Biochemist: The target is a DUF3343 domain-containing protein from Aminobacteriaceae.

Target sequence: MKDVRCIVTFEVTSMALLFERTCRKKGIPAKVVPVPRKLSSSCGLACEFPCGSADDVRALCIERKIDVESYHELEDDWT

Starting nanobody: QVQLQESGGGLVQAGGSLRLSCAASGNTSGIKALGWYRQAPGKEREFVAAITSGGNTVYADSVKGRFTISRDNAKNTVYLQMNSLKPEDTAVYYCASDTLRYWGQGTQVTVSS

The two are predicted to dock like this:
């Protein structure tokens, strides 16, 4: 069994903050996190969100013009 | 690496209908949502509608009930059915990917009274 983290990266810090705020207003418990070691980000910030909300998150970012850098699904490595 | 191509724009009388298409090509496996924006002369680009791979749709208040977004997964194509068109809908319509990094070149929609 593997756990998956759903991560979005940003070029600009203000977009990471907007993402977190916008998602939380819609009841999606997103949070700003440091960029995971496997990834890089222009601003050093990312957001994590529940993977079950990925569809809603993508629609929301398009609707609210949240300029994300990239979306990632990161697996825990149990080996 | 991803190309978006809009089509279906044109001139139509108020009350008429148009159907826009947005075809995605290239490395599209990472694209999970597509959206439509529009920009009238002298105005900021505004959101119109979006659809996700899961079928979730969202519409701007100004187009709800008149526009319908849909997708054909087999063709990697998203459609915007625009009914009951108004002169206020006159704009260049752009297709955009879910990261807002890929945009089409736009298709003109002109609604005359």
């Amino acid at each position: 069994m593997k756990d998956v983290r759903c991560i979005v990266t940003f070029e600009v810090t203000s977009m990471a903050l907007l993402f977190e705020r916008t998602c939380r207003k819609k009841g999606i418990p997103a949070k700003v996190v440091p960029v995971p070691r496997k990834l890089s980000s222009s601003c050093g910030l990312a957001c994590e969100f529940p993977c079950g909300s990925a569809d809603d998150v993508r629609a929301l970012c398009i609707e609210r013009k949240i300029d994300v850098e990239s979306y990632h699904e990161l697996e825990d490595d149990w080996t | 690496q991803v190309q978006l191509q809009e089509s279906g724009g044109g001139l139509v009388q108020a009350g008429g209908s148009l159907r826009l298409s947005c075809a995605a090509s290239g490395n599209t496996s990472g694209i999970k949502a597509l959206g439509w924006y529009r920009q009238a002369p002298g105005k900021e680009r505004e959101f119109v509608a979006a659809i996700t791979s899961g079928g979730n749709t969202v519409y701007a208040d100004s187009v709800k009930g008149r526009f319908t977004i849909s997708r054909d997964n087999a063709k990697n194509t998203v459609y915007l059915q625009m009914n009951s068109l108004k002169p206020e809908d006159t704009a260049v319509y752009y297709c955009a990917s879910d990261t807002l990094r890929y945009w089409g070149q736009g298709t003109q929609v002109t609604v005359s009274s």

Structural biologist: All structures and binding effects here are computed estimates, with no experimental test behind them.

Biochemist: Numbering sequentially along each chain, does valine in place of the binder's Ala50 make it stickier to the target?

Structural biologist: Yes, it is predicted to be stickier. In CDR2, Ala50 rests against Ile62 of a target helix. Valine also reaches the target's Ala59, probably filling this nonpolar patch better, although binder Asp98 loses contact with Ile62. This becomes the running best.

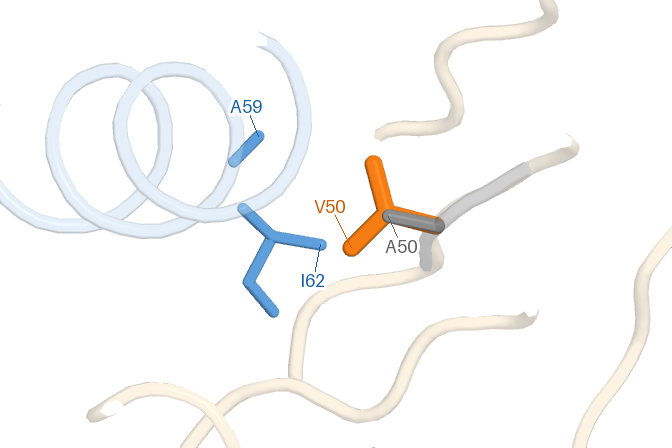
Valine in place of Ala50, with the old side chain gray, the new one orange, and target Ala59 and Ile62 blue. Dashes in these pictures mark polar contacts in a single prediction; the text goes by what most predictions agree on, which may be fewer bonds.

Biochemist: Tell me if binding is compromised by glycine in place of Lys32, isoleucine of Leu34, histidine of Val50 and threonine of Leu100.

Structural biologist: Yes, predicted binding is severely compromised. Previously, Lys32 lay against target Arg58, and Val50 and Leu100 against target Ile62. The variant has no reliable pose, so I can't assign blame.

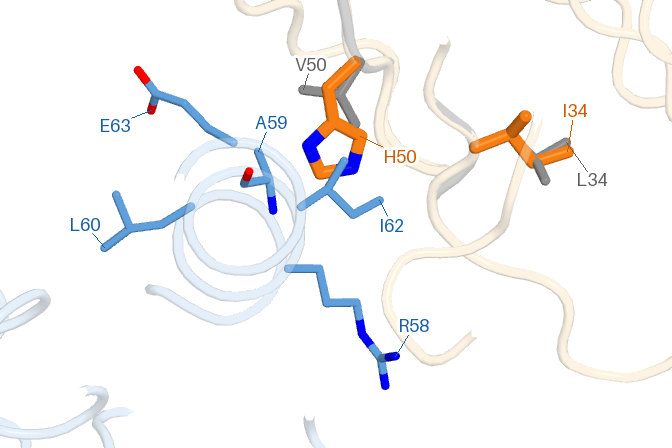
Histidine in place of Val50 and isoleucine of Leu34, overlaid on the earlier pose near target Ala59 and Ile62.

Biochemist: Is binding lower or higher with methionine in place of Leu34?

Structural biologist: Neither; the prediction is essentially the same. Either side chain at this CDR1 position only grazes target Ile62, so there seems little to gain or lose. Leucine stays.

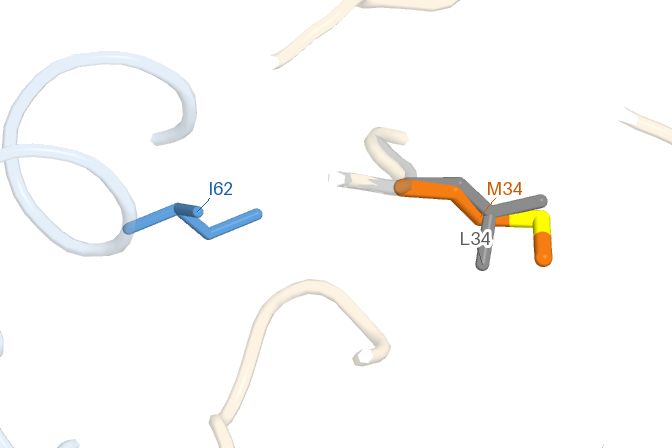
Methionine in place of Leu34, near target Ile62.

Biochemist: Is the binder stickier with serine in place of Gly30, alanine of Thr52, glutamate of Ser53 and valine of Ala96?

Structural biologist: Yes, stickier in the model, and all four carry forward. The contacts don't explain it well. Ala52 still touches target Asp55 but loses threonine's hydrogen bond to it and the contact with target Ala59. Val96 just brushes target Ile62, and positions 30 and 53 remain peripheral.

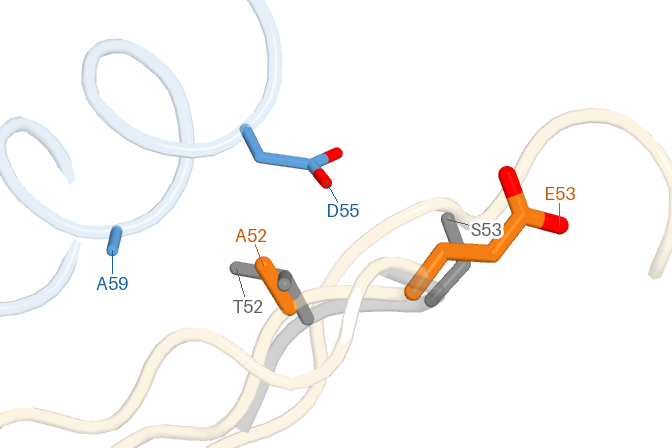
Alanine in place of Thr52 and glutamate of Ser53, near target Asp55 and Ala59.

Biochemist: Does binding suffer with valine in place of Leu34, tyrosine of Val50 and valine of Arg101?

Structural biologist: Yes, it is expected to suffer badly, and no dependable pose emerges. Tyrosine may be too large for the spot Val50 fills against target Ala59 and Ile62, but the step also removes Arg101, which hydrogen-bonds to the backbone of target Glu69.

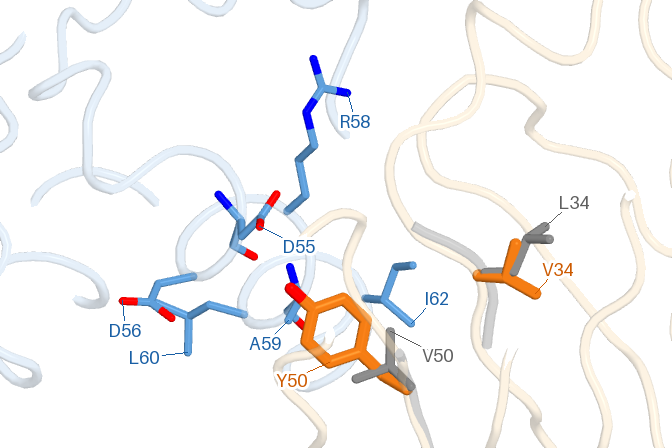
Tyrosine in place of Val50 and valine of Leu34, overlaid on the earlier pose near target Ala59 and Ile62.

Biochemist: Is binding lower or higher with tryptophan in place of Lys32, phenylalanine of Val50, valine of Ser97 and lysine of Asp98?

Structural biologist: Much lower, by prediction. Asp98 in CDR3 forms a salt bridge with target Arg58, which lysine could repel, and the new rings may crowd the helix. Without a trustworthy pose, both ideas are inferences.

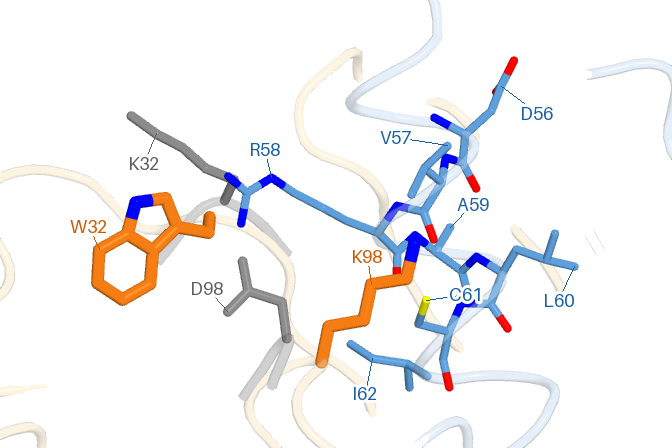
Tryptophan in place of Lys32 and lysine of Asp98, overlaid on the earlier pose near target Arg58 and Ile62.

Biochemist: Does the binder get stickier with arginine in place of Ser30, alanine of Val50, threonine of Ala52 and glutamate of Asp98?

Structural biologist: No, it is modelled as about equally sticky. Glu98 keeps the bridge to target Arg58 and reaches target Tyr71. Thr52 regains its hydrogen bond to target Asp55 and touches target Ala59, which Ala50 lets go, while Arg30 finds no lasting partner. Gains and losses may cancel, and the running best stands.

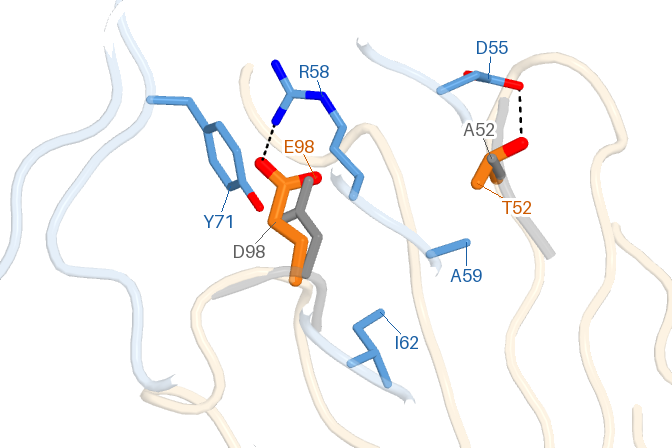
Glutamate in place of Asp98 and threonine of Ala52, near target Asp55, Arg58 and Tyr71.

Biochemist: Tell me if binding is compromised by glutamate in place of Lys32, phenylalanine of both Leu34 and Asn56, and asparagine of Arg101.

Structural biologist: Yes, heavily in the prediction, which can't place the binder with confidence. Phenylalanine can't reproduce Asn56's hydrogen bond to target Asp56, though any of the four substitutions could contribute.

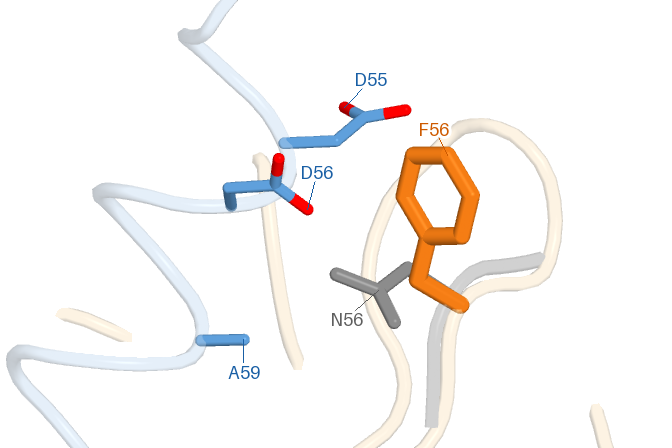
Phenylalanine in place of Asn56, overlaid on the earlier pose near target Asp55, Asp56 and Ala59.

Biochemist: Is binding lower or higher with tyrosines in place of Val50, Glu53 and Asn56, and leucine in place of Arg101?

Structural biologist: Far lower, as computed, with the pose uncertain. Three large rings in CDR2 may not fit against the target helix, and the hydrogen bonds to target Asp56 and Glu69 are put at risk.

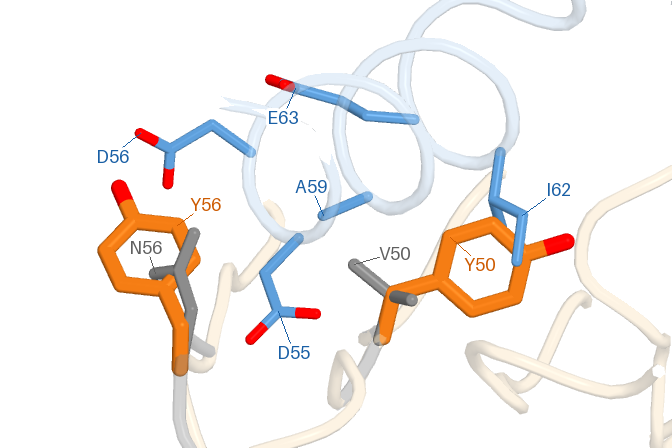
Tyrosines in place of Asn56 and Val50, overlaid on the earlier pose near target Asp56, Ala59 and Ile62.

Biochemist: Is the binder stickier with leucine in place of Ala33, valine of Gly35, and phenylalanine of both Asp98 and Leu100?

Structural biologist: No, it is predicted to be far less sticky, with no convincing pose. Phe98 can't form the salt bridge to target Arg58. Ala33 lies against that arginine and Leu100 against target Ile62 and Lys65, so extra bulk may also push the surfaces apart.

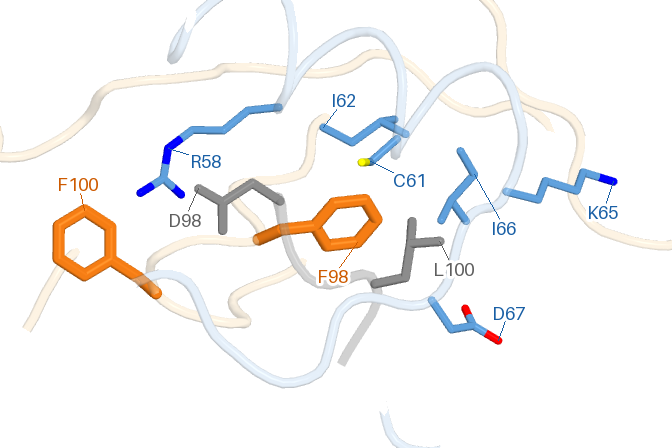
Phenylalanines in place of Asp98 and Leu100, with target Arg58, Ile62 and Lys65.

Biochemist: Tell me if asparagine in place of Gly54 compromises binding.

Structural biologist: No, predicted binding is intact, at about the same level. Glycine hydrogen-bonds to target Asp55 through its backbone; asparagine both hydrogen-bonds and nestles against it. However, binder Glu53 now sits near that aspartate, and repulsion may offset the added contact. The running best is unchanged.

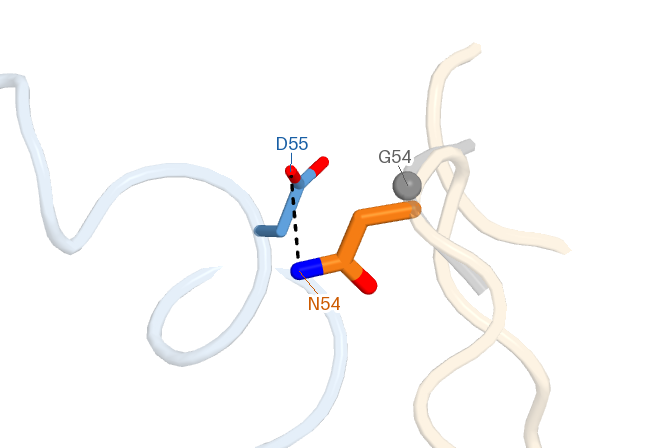
Asparagine in place of Gly54, beside target Asp55.

Biochemist: Is binding lower or higher with glycine in place of Ser30, threonine of Ala52, serine of Glu53 and arginine of Asn56?

Structural biologist: Neither; computed binding is essentially the same, so none is kept. Three substitutions restore starting residues, including Thr52 with its hydrogen bond to target Asp55. Arg56 trades a hydrogen bond for a salt bridge with target Asp56. Surface charge pairs compete with water, which may limit their worth.

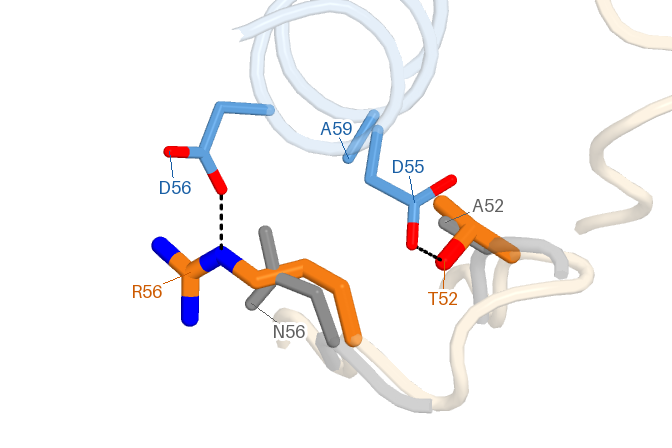
Arginine in place of Asn56 and threonine of Ala52, near target Asp55, Asp56 and Ala59.

Biochemist: Does the binder become stickier with histidine in place of Lys32, arginine of Glu53, asparagine of Gly54 and threonine of Val58?

Structural biologist: Yes, stickier by prediction, making this the running best. Where lysine only leaned on target Arg58, His32 also hydrogen-bonds to it and contacts target Ala54 and Asp55. Arg53 forms a salt bridge with Asp55, Asn54 adds a hydrogen bond to target Asp56, and Thr58 keeps valine's contact with target Glu63. Asn54 alone made little difference, so it may benefit from a positive neighbour, but the credit can't be separated.

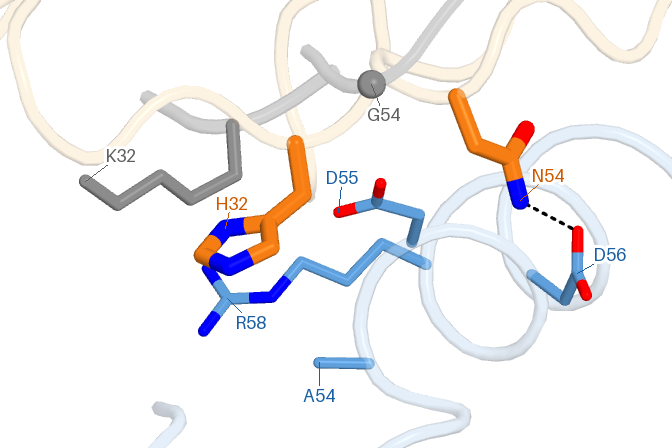
Histidine in place of Lys32 and asparagine of Gly54, near target Ala54, Asp55, Asp56 and Arg58.

Biochemist: Does lysine in place of Asn54 compromise binding?

Structural biologist: Yes, the predicted loss is large. Lysine keeps the backbone hydrogen bond to target Asp55 but loses the bond to target Asp56 and gains no salt bridge. Binder His32, Arg45 and Val96 also lose contacts with target Ala54, Lys65 and Ile62, respectively. Fit apparently matters more here than positive charge, and Asn54 stays.

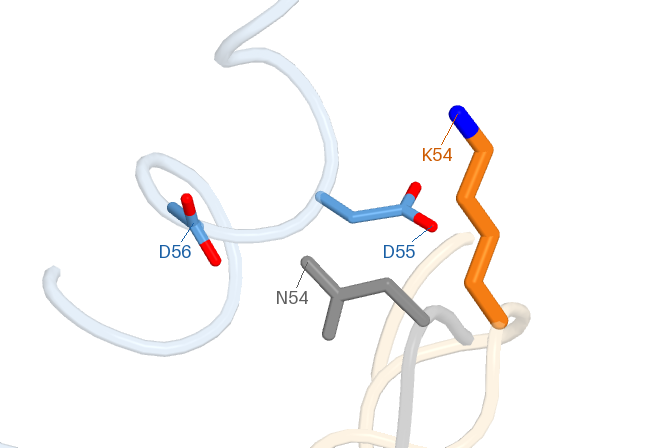
Lysine in place of Asn54, near target Asp55 and Asp56.

Biochemist: Is binding lower or higher with isoleucine in place of Thr28, methionine of Leu34 and asparagine of Arg101?

Structural biologist: Higher in the model, and all three carry forward. Asn101 gives up arginine's salt bridges with target Glu11 and Asp67, keeps a hydrogen bond to the backbone of target Val68 and adds one to that of Glu69. Positions 28 and 34 make no stable contact before or after. A short amide may suit this stretch of backbone, though no step isolates it.

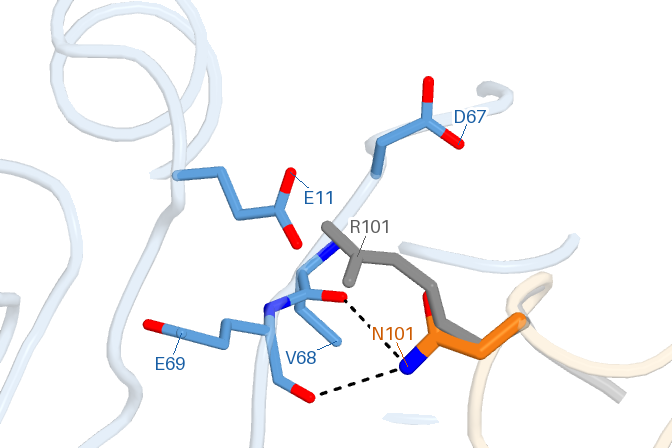
Asparagine in place of Arg101, with target Glu11, Asp67, Val68 and Glu69.

Biochemist: Is the binder stickier with arginine in place of His32, threonine of Val50, serine of Asn54 and aspartate of Thr58?

Structural biologist: No, it is expected to be much less sticky. Arg32 bridges to target Asp55 and Glu73, and Asp58 to target Lys26, but each also approaches a like charge on the target, Arg58 and Glu63 respectively. Thr50 only skims target Ala59 and Ile62, and binder Phe47 and Thr99 lose packing too. Repulsion and a looser fit probably outweigh the new bridges.

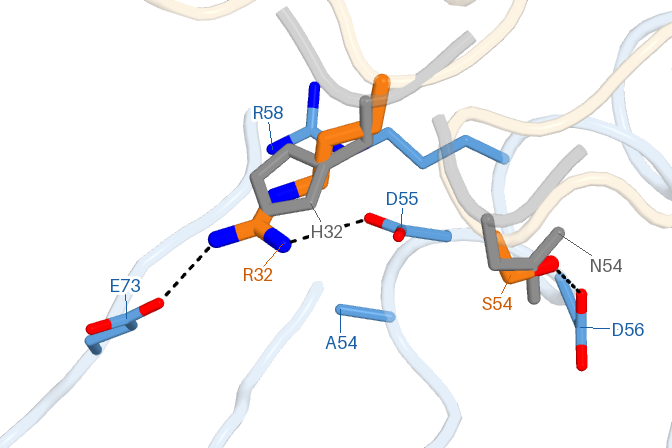
Arginine in place of His32 and serine of Asn54, near target Asp55, Asp56, Arg58 and Glu73.

Biochemist: Tell me if binding is compromised by serine in place of both His32 and Asn54, glycine of Ala33 and aspartate of Leu100.

Structural biologist: Yes, modelled binding falls sharply. The serines hydrogen-bond to target Asp55 and Asp56 but cover less of the helix. Gly33 loses alanine's hold on target Arg58 and Ala59, and Asp100 abandons leucine's on target Ile62 and Lys65. New hydrogen bonds elsewhere apparently can't replace that packing.

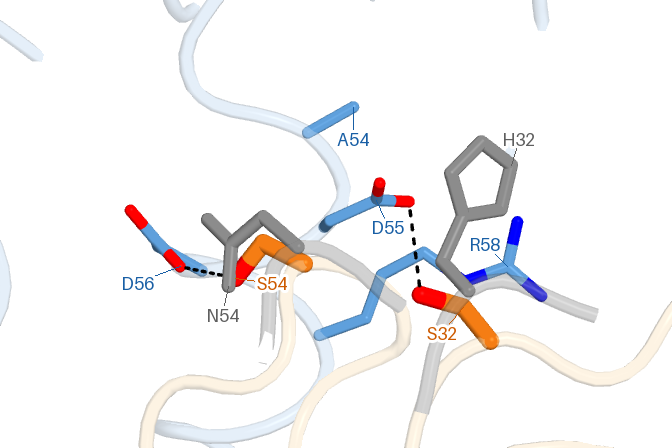
Serines in place of His32 and Asn54, near target Asp55, Asp56 and Arg58.

Biochemist: Is binding lower or higher with isoleucine in place of Val50, threonine of Ser97, arginine of Asp98 and tryptophan of Thr99?

Structural biologist: Far lower by prediction, without a reliable pose. Arg98 would put a positive charge beside target Arg58, and tryptophan may overfill Thr99's place against target Val68 and Tyr71. Neither explanation is tested alone.

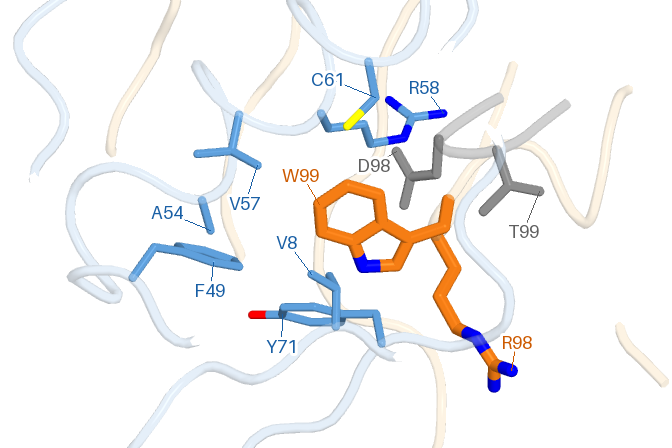
Tryptophan in place of Thr99 and arginine of Asp98, with target Arg58 and Tyr71.

Biochemist: Which design is best overall?

Structural biologist: The one that acquires Ile28, Met34 and Asn101 on top of Ser30, His32, Val50, Ala52, Arg53, Asn54, Thr58 and Val96. It is predicted to bind far better than the start, with a confidently modelled interface.

Its sequence: QVQLQESGGGLVQAGGSLRLSCAASGNISSIHAMGWYRQAPGKEREFVAVIARNGNTTYADSVKGRFTISRDNAKNTVYLQMNSLKPEDTAVYYCVSDTLNYWGQGTQVTVSS

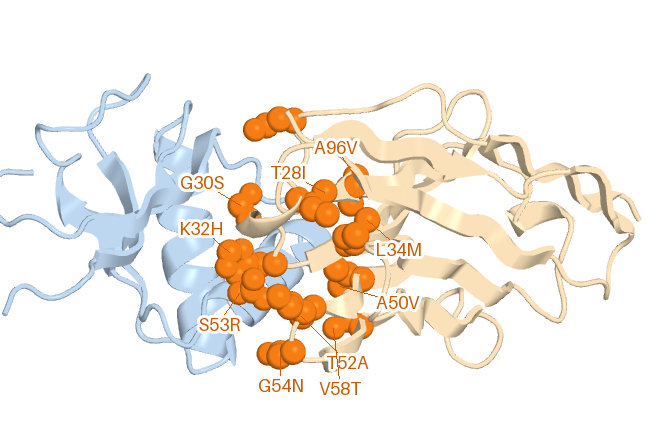
The whole final complex, with the target pale blue, the binder pale orange and side chains that differ from the start as orange spheres.

Biochemist: So what does this target want from a binder?

Structural biologist: The predictions favor close nonpolar packing around target Ile62, supplied by binder Tyr37, Phe47, Val50, Val96 and Leu100. Valine at 50, which also reaches target Ala59, is the only substitution that helps when tried alone.

Around target Arg58, they favor an acidic side chain at binder position 98, with His32 and Ala33 alongside. Target Asp55 and Asp56 suit a positive Arg53 and the neutral amides of Asn54 and Asn56 in CDR2. In CDR3, compact Thr99 sits against target Val68 and Tyr71, while Asn101 hydrogen-bonds to the target backbone.

They disfavor lysine at binder position 54. Less certainly, because these substitutions come in groups, they argue against rings at 50, losing the negative charge at 98, replacing Leu100 with a polar residue, and adding salt bridges that also bring like charges together.